A nanobody against a DUF465 domain-containing protein

The target was a DUF465 domain-containing protein from Alphaproteobacteria: MVAYDEGAEDFYYGGYAMSLEEMIDELKTKHQALEAAIDEQIHRPHPDDIEIASLKKQKLRIKDEIATITNQ

The starting binder was a nanobody (VHH): QVQLVESGGGLVQAGGSLRLSCAASGRTSSILIIGWFRQAPGKERDIVAAINMRSGGTYYADSVKGRFTISRDNAKNTVYLQMNSLKPEDTAVYYCNALLTDSSGNILSSSWGQGTQVTVSS

Predicted starting complex, target first:
């Protein structure tokens, strides 16, 4: 949900007010953490392909959210 | 909710070592990953290392492989970052972050600590 106040650019993400820059930083953090989770899974002796696919899907969703917010 | 508290930062000479701690409390069973991130002035925040809290598996950024070691103490819900062979380029505020999931494995949110300064002098 996005809430706008005249004279300020605050947005709500996950129920918290945050600036546009803070929202982008949070999404980038999640993206990097997901990349680490995928890398760790891939390097296991017996990787779980279903979990990898799920993590990759969620990573792509985060990337698309960043692109939408930044107009690219 | 999950709360994170970092400690162990400080000033050290190049070639030296520091050990950072990240103590987690609250609903820690929902944590998938605890990661260390760092941010130097004027730079973006970047992941340094991460540990999967369910598997114990680890991840390292290329810039720190062989120098940094992430580990955990499950009894204390604490994650450590042992930083050896420190370089001036490692100077940054270090943050720990917990990536949370629901029971279905969907990413919910993340939780941050307040950060701890690491300064490496040449």
């Amino acid at each position: 949900m996005v809430a706008y106040d005249e004279g300020a650019e605050d947005f709500y993400y996950g129920g918290y007010a945050m600036s546009l820059e803070e929202m982008i930083d949070e999404l980038k953090t999640k993206h990097q953490a997901l990349e680490a989770a995928i890398d760790e899974q891939i390097h296991r002796p017996h990787p779980d392909d279903i979990e990898i696919a799920s993590l990759k899907k969620q990573k792509l969703r985060i990337k698309d959210e960043i692109a939408t917010i930044t107009n690219q | 909710q999950v709360q994170l508290v970092e400690s162990g930062g400080g000033l050290v000479q190049a070639g030296g070592s520091l050990r950072l701690s990240c103590a987690a409390s609250g609903r820690t069973s929902s944590i998938l990953i605890i990661g260390w991130f760092r941010q130097a002035p004027g730079k973006e925040r970047d992941i340094v290392a991460a540990i999967n809290m369910r598997s114990g598996g680890t991840y390292y950024a290329d810039s720190v492989k062989g120098r940094f070691t992430i580990s955990r103490d499950n009894a204390k819900n604490t994650v450590y970052l042992q930083m050896n062979s420190l370089k001036p380029e490692d100077t940054a505020v270090y943050y720990c972050n917990a990536l949370l999931t629901d029971s279905s494995g969907n990413i919910l949110s993340s939780s941050w600590g307040q950060g701890t300064q690491v300064t490496v002098s040449s």

The site was mostly helical, running along target residues D25 to E40 and taking in S54, Q58 and R61, with R44 in a loop. Its nonpolar middle, around A33, L34 and A36, was flanked by charged and polar side chains. Residues are numbered sequentially along each chain, without an antibody scheme.

At the start, the binder's I33 in CDR1 lay against target A37. In CDR2, S55 hydrogen-bonded to target E40 and R44, and Y59 rested on target A36 and D39. CDR3 set L99 against target K30, A33 and L34 and made backbone hydrogen bonds to target K30 and Q58, while the framework met target E26, K28, T29 and Q32.

All structures were computed, as was every verdict on binding; nothing was measured. Each round introduced mutations into the template, meaning the best design up to that point.

Round 1. L99->N/S109->T ranked far worse than the starting design. In CDR3, L99 had covered target K30, A33 and L34, while S109 only grazed K30. The variant could not be placed on the target with confidence. A polar amide may be a poor substitute for leucine on this largely nonpolar patch, although the threonine could have contributed. The starting design remained the template.

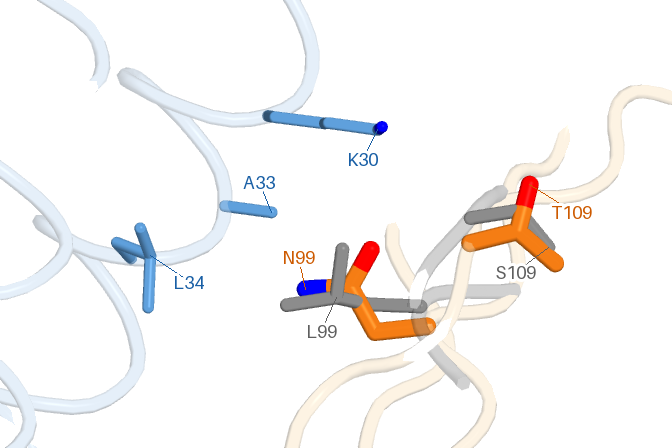
L99->N/S109->T laid onto the earlier pose near target K30, A33 and L34, with old side chains gray, new ones orange and target residues blue. Here and below, any dashes link polar atoms that lie close in one sampled model; only those that persist from model to model count as bonds in the text.

Round 2. S55->R/S110->W was predicted to weaken binding greatly and was discarded. Both serines had made hydrogen bonds, S55 to target E40 and R44 and S110 to target E26, and no reliable pose emerged without them. Arginine may have been repelled by target R44, and tryptophan may have been too large for a place held by a small hydroxyl.

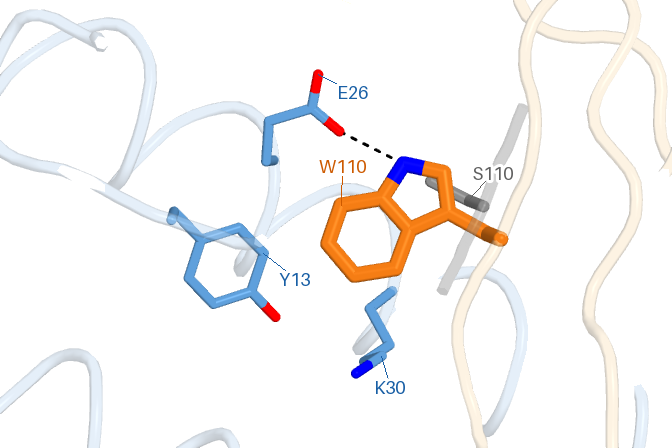
S110->W with target Y13, E26 and K30.

Round 3. N52->Y/Y59->L ranked worse, leaving the template unchanged. In CDR2, N52 had lightly touched target E40 and R44, and Y59 had lain over target A36 and D39. The variant adopted a different pose, in which Y52 hydrogen-bonded to target E65 and packed against E65, T68 and I69, while L59 met target F11, Y13 and M23. The move suggested that one or both original residues had helped to favor the original site.

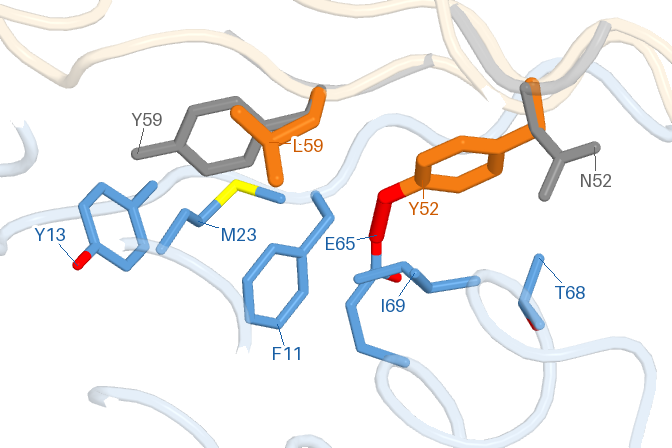
N52->Y/Y59->L with target F11, Y13, M23, E65, T68 and I69, the old binder laid onto the new pose.

Round 4. T58->H/S109->L ranked better and became the template. Position 58 in CDR2 hardly met target E40 with either side chain. In CDR3, however, L109 packed against target E26, T29 and K30, where serine had only brushed K30. Leucine probably suited the methyl group of the threonine and the hydrocarbon stems of the two charged residues, though it was not tested alone. Elsewhere, the backbone hydrogen bond to target K30 passed from binder L108 to I107, which also packed against that lysine, and binder I33 reached target A33. Binder S110 lost its bond to target E26, and F37 its packing against target Q32.

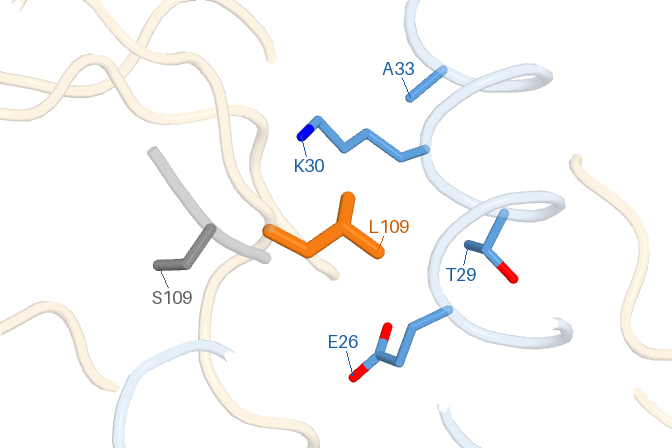
S109->L with target E26, T29, K30 and A33.

Round 5. I33->L/S55->Y/H58->T was predicted to strengthen binding, and all three mutations were carried forward. Binder L33 kept the isoleucine's contact with target A37 but not that with A33. Y55 exchanged the serine's hydrogen bond to target E40 for packing against target R44, plausibly because an aromatic ring can lie well against arginine. The restored T58 stayed at the fringe of target E40, so the histidine had evidently been dispensable. The contacts did not reveal which mutation produced the gain.

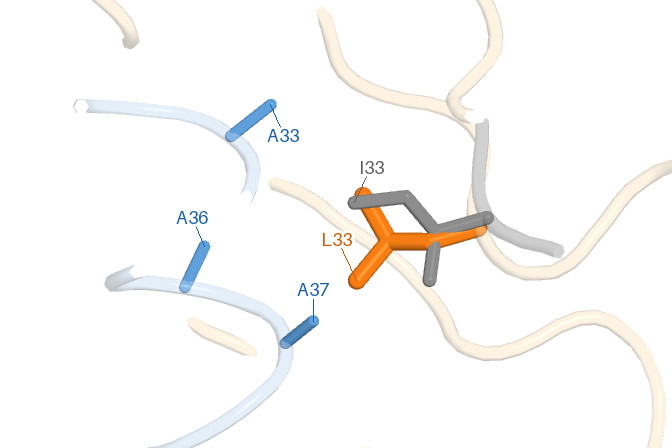
Binder I33->L with target A33, A36 and A37.

Round 6. With L33->R/G57->L, the design ranked far worse and was dropped. L33 had rested on target A37, and G57 had been just within reach of target E40; the variant had no dependable pose. An alanine surface offers nothing to offset the charge of arginine, and leucine may have crowded CDR2 where there had been no side chain.

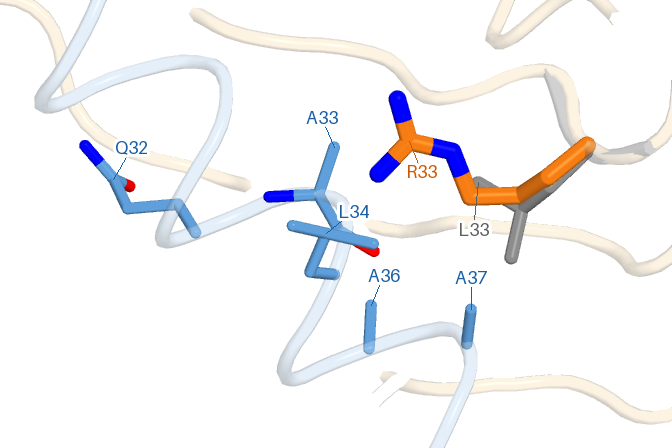
Binder L33->R laid onto the earlier pose, with target Q32, A33, L34, A36 and A37.

Round 7. Y59->F/N106->H ranked about level with the template, which was retained. F59 covered target A36 and D39 just as tyrosine had, suggesting that the ring mattered more than its hydroxyl. In CDR3, N106 had skimmed target Q58, and H106 made only marginal contact with Q58 and R61.

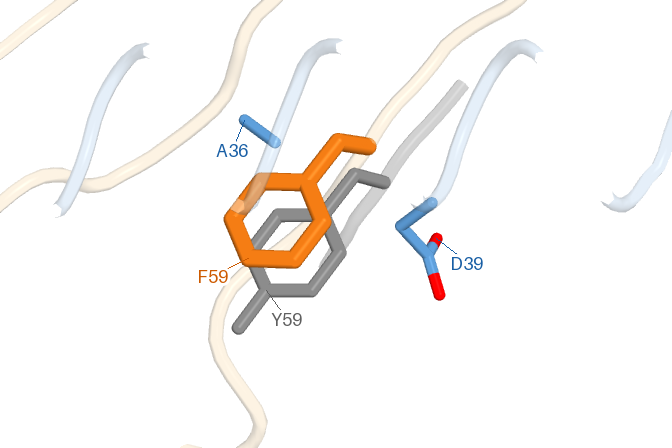
Y59->F with target A36 and D39.

Round 8. Y55->I/G105->E/S111->N was predicted to weaken binding sharply and was not kept. I55 still packed against target R44, position 105 still only grazed target Q58, and position 111 had no steady contact before or after. The contacts therefore did not explain the loss. Replacing a flexible glycine in CDR3, or losing the ring beside target R44, may have carried a cost.

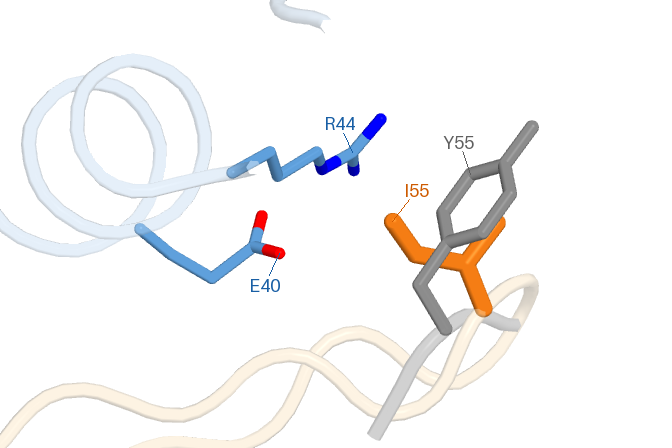
Y55->I with target E40 and R44.

Round 9. L33->A/L99->R ranked far worse, and the template stood. The two leucines had covered the nonpolar middle of the site, L33 on target A37 and L99 on target A33 and L34. No convincing complex was obtained for the variant. Alanine may have been too short to reach the helix, while arginine would have brought a positive charge onto nonpolar surface close to target K30.

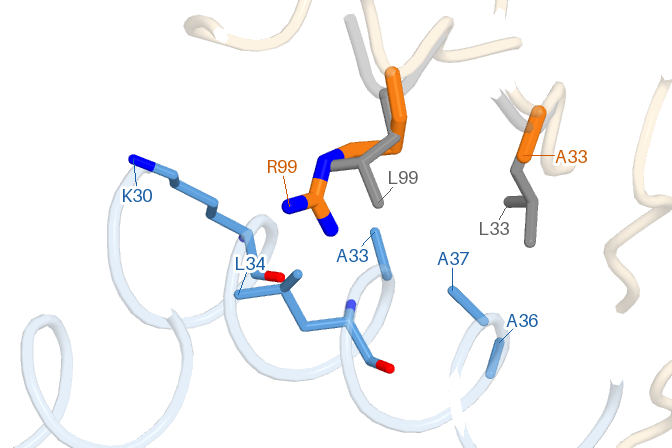
L33->A/L99->R laid onto the earlier pose, with target K30, A33, L34, A36 and A37.

Round 10. For N52->W/Y59->G/L99->Y, the prediction was much weaker binding, and the variant was set aside. In the template, N52 had packed against target E40, Y59 against A36 and D39, and L99 against A33 and L34. The new pose was too uncertain to assign contacts. Glycine removed an entire ring and tryptophan added considerable bulk beside target E40, but the effects of the three mutations could not be separated.

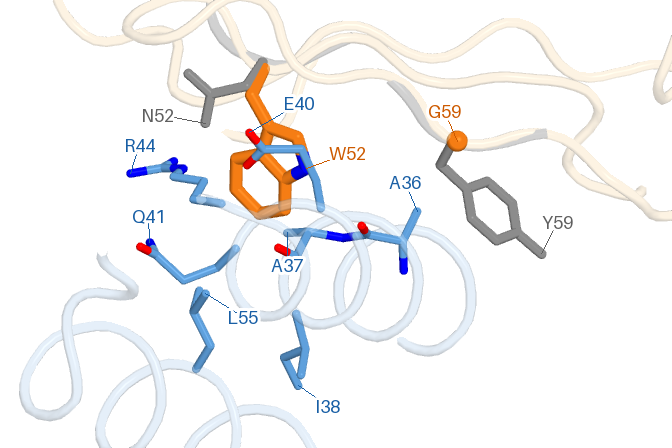
N52->W/Y59->G laid onto the earlier pose, with target residues including A36, A37, E40 and R44.

Round 11. L108->G/L109->F ranked worse and was not adopted. G108 lost the leucine's faint contact with target K30. F109 packed against K30 alone, whereas L109 had also reached target E26 and T29. Binder I107 lost its backbone hydrogen bond to K30, although framework R45 gained packing against T29. The rigid ring may have fitted the helix less well, or glycine may have loosened CDR3.

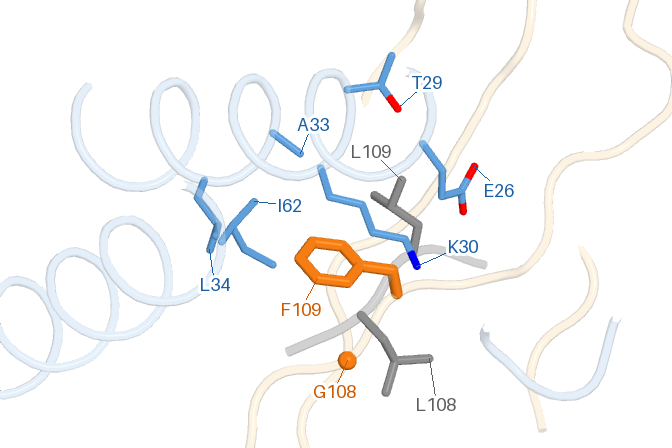
L108->G/L109->F with target E26, T29, K30, A33, L34 and I62.

Round 12. G57->R/L108->T ranked far worse than the template, which stayed in place. G57 had made only slight contact with target E40, as had L108 with target K30, yet the variant could not be positioned reliably. Such marginal contacts did not account for the result. Arginine might have been expected to pair with E40, but glycine was perhaps needed for the shape of CDR2.

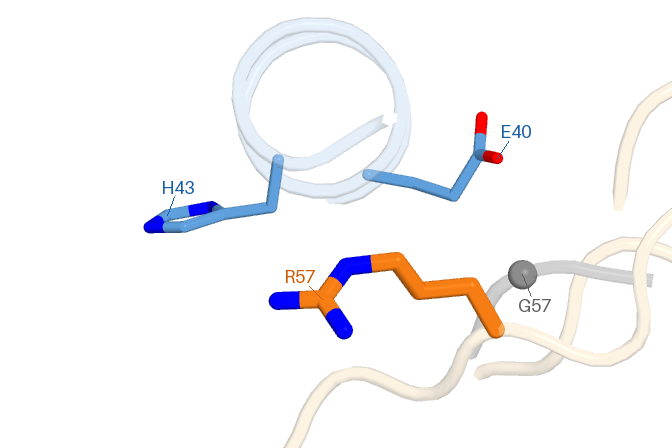
G57->R with target E40 and H43.

Round 13. L33->G/L109->V was predicted to weaken binding severely and was rejected. L33 had touched target A37, and L109 had spanned target E26, T29 and K30. No trustworthy pose remained. Both mutations removed nonpolar bulk, so the binder probably lost the reach needed at one or both patches.

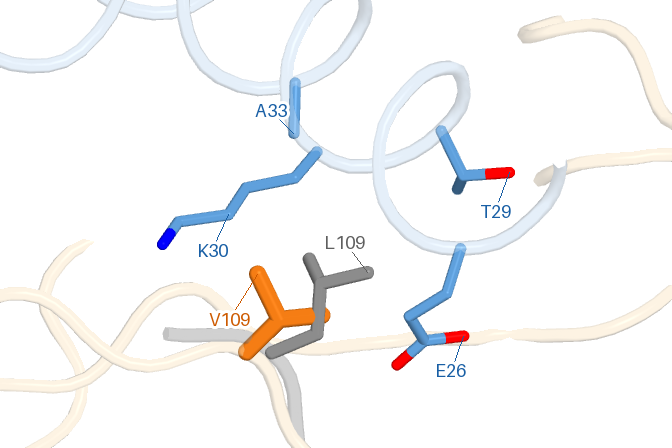
L109->V laid onto the earlier pose, with target E26, T29, K30 and A33.

Round 14. Y55->S/L99->Y ranked better and was taken as the new template. S55 replaced the packing against target R44 with hydrogen bonds to E40 and R44, as in the starting design. Y99 lay against target K30 and A33, where leucine had met A33 and L34, its ring perhaps suiting the long lysine stem. Binder L33 gained target A33, and framework R45 traded its backbone bond to target Q32 for a salt bridge with D25 and packing against T29. Packing was lost between I107 and target Q58 and between L109 and target T29. Neither mutation could be credited alone, but the result suggested that the loss in round 10 owed more to the CDR2 mutations than to Y99.

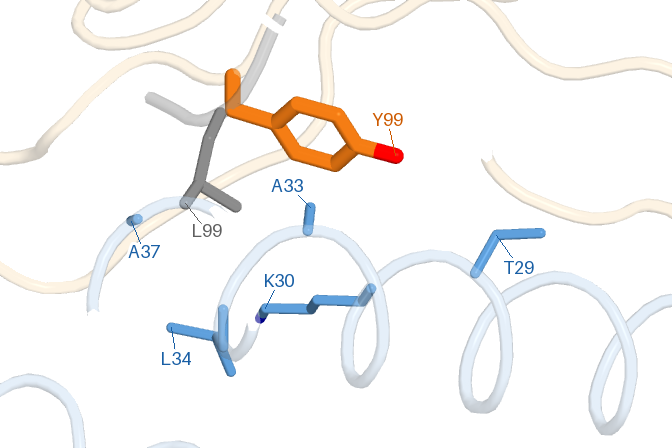
L99->Y with target T29, K30, A33, L34 and A37.

Round 15. G57->R/Y59->N ranked far worse and was discarded. G57 had sat at the edge of target E40 and Y59 across target A36 and D39; the variant had no well-defined pose. A small amide probably could not stand in for the ring. Every replacement of G57 had also ended without a reliable pose, though always alongside another mutation.

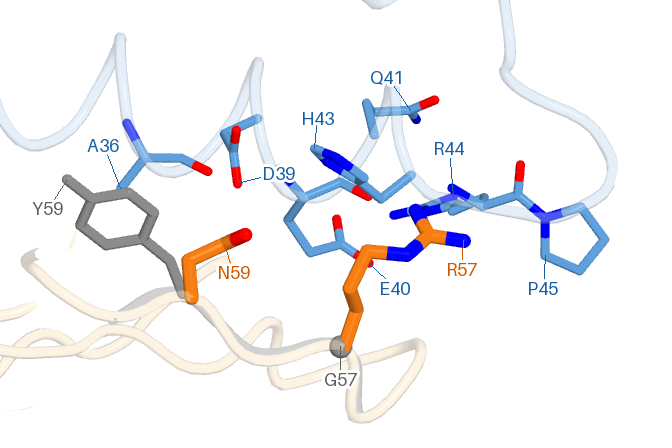
G57->R/Y59->N laid onto the earlier pose, with target residues including A36, D39, E40 and H43.

Round 16. T58->L/Y99->R was predicted to weaken binding greatly, so the template was kept. T58 had scarcely touched target E40, whereas Y99 had covered target K30 and A33. The variant could not be confidently placed. As in round 9, a positive charge beside target K30 was a plausible cause, although an effect of L58 was not excluded.

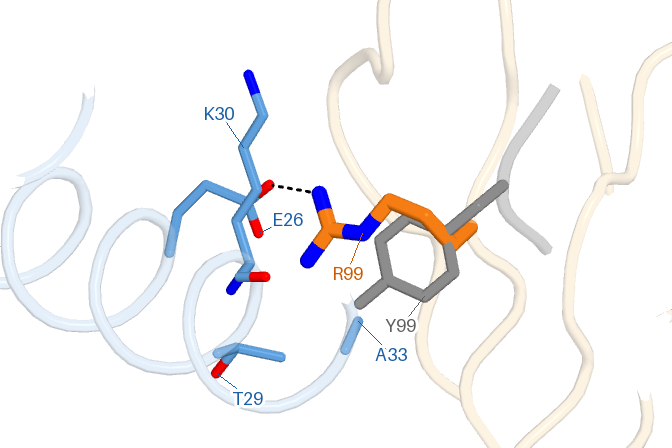
Y99->R with target E26, T29, K30 and A33.

The best design overall came from round 14. It differed from the start by I33->L/L99->Y/S109->L, ranked far better, and had a confidently predicted interface.

Its sequence was: QVQLVESGGGLVQAGGSLRLSCAASGRTSSILLIGWFRQAPGKERDIVAAINMRSGGTYYADSVKGRFTISRDNAKNTVYLQMNSLKPEDTAVYYCNAYLTDSSGNILLSSWGQGTQVTVSS

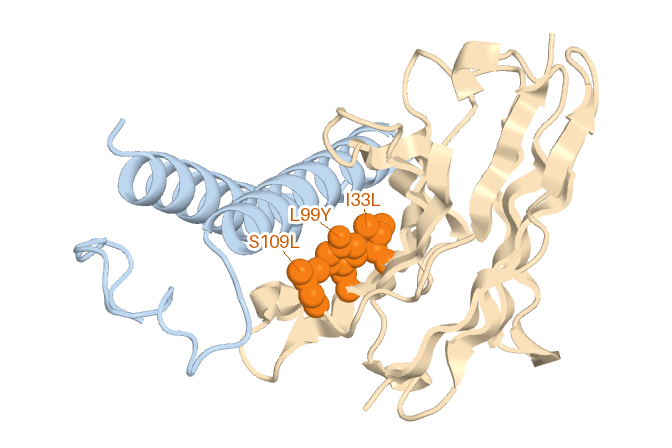
The final complex, with the target pale blue, the binder pale orange and the side chains that differ from the start as orange spheres.

Against this target, the predictions favored sizeable uncharged side chains along the helix from E26 to D39. On the binder, these were leucine or isoleucine at 33 for target A33 and A37, tyrosine or leucine at 99 for target K30 and A33, leucine at 109 beside target E26, and tyrosine or phenylalanine at 59 over target A36 and D39.

Polar contacts surrounded this core in the final model. Binder N52 hydrogen-bonded to target E40 and S55 to both E40 and R44, though tyrosine was also accommodated at 55. The backbone of G105 and I107 held target Q58, with I107 also bonding to K30 and packing against L34. In the framework, E44 and R45 formed salt bridges with target K28 and D25 respectively, D46 and I47 bonded to target Q32, W112 bonded to target E26, and F37 packed against target T29.

The predictions disfavored designs with arginine or a very small residue at binder position 33, arginine or asparagine at 99, no aromatic ring at 59, threonine, valine or phenylalanine at 109, a bulky aromatic at 52, or a large side chain in place of G57. Because mutations were always made in combination, each of these cautions remained an inference about the individual position.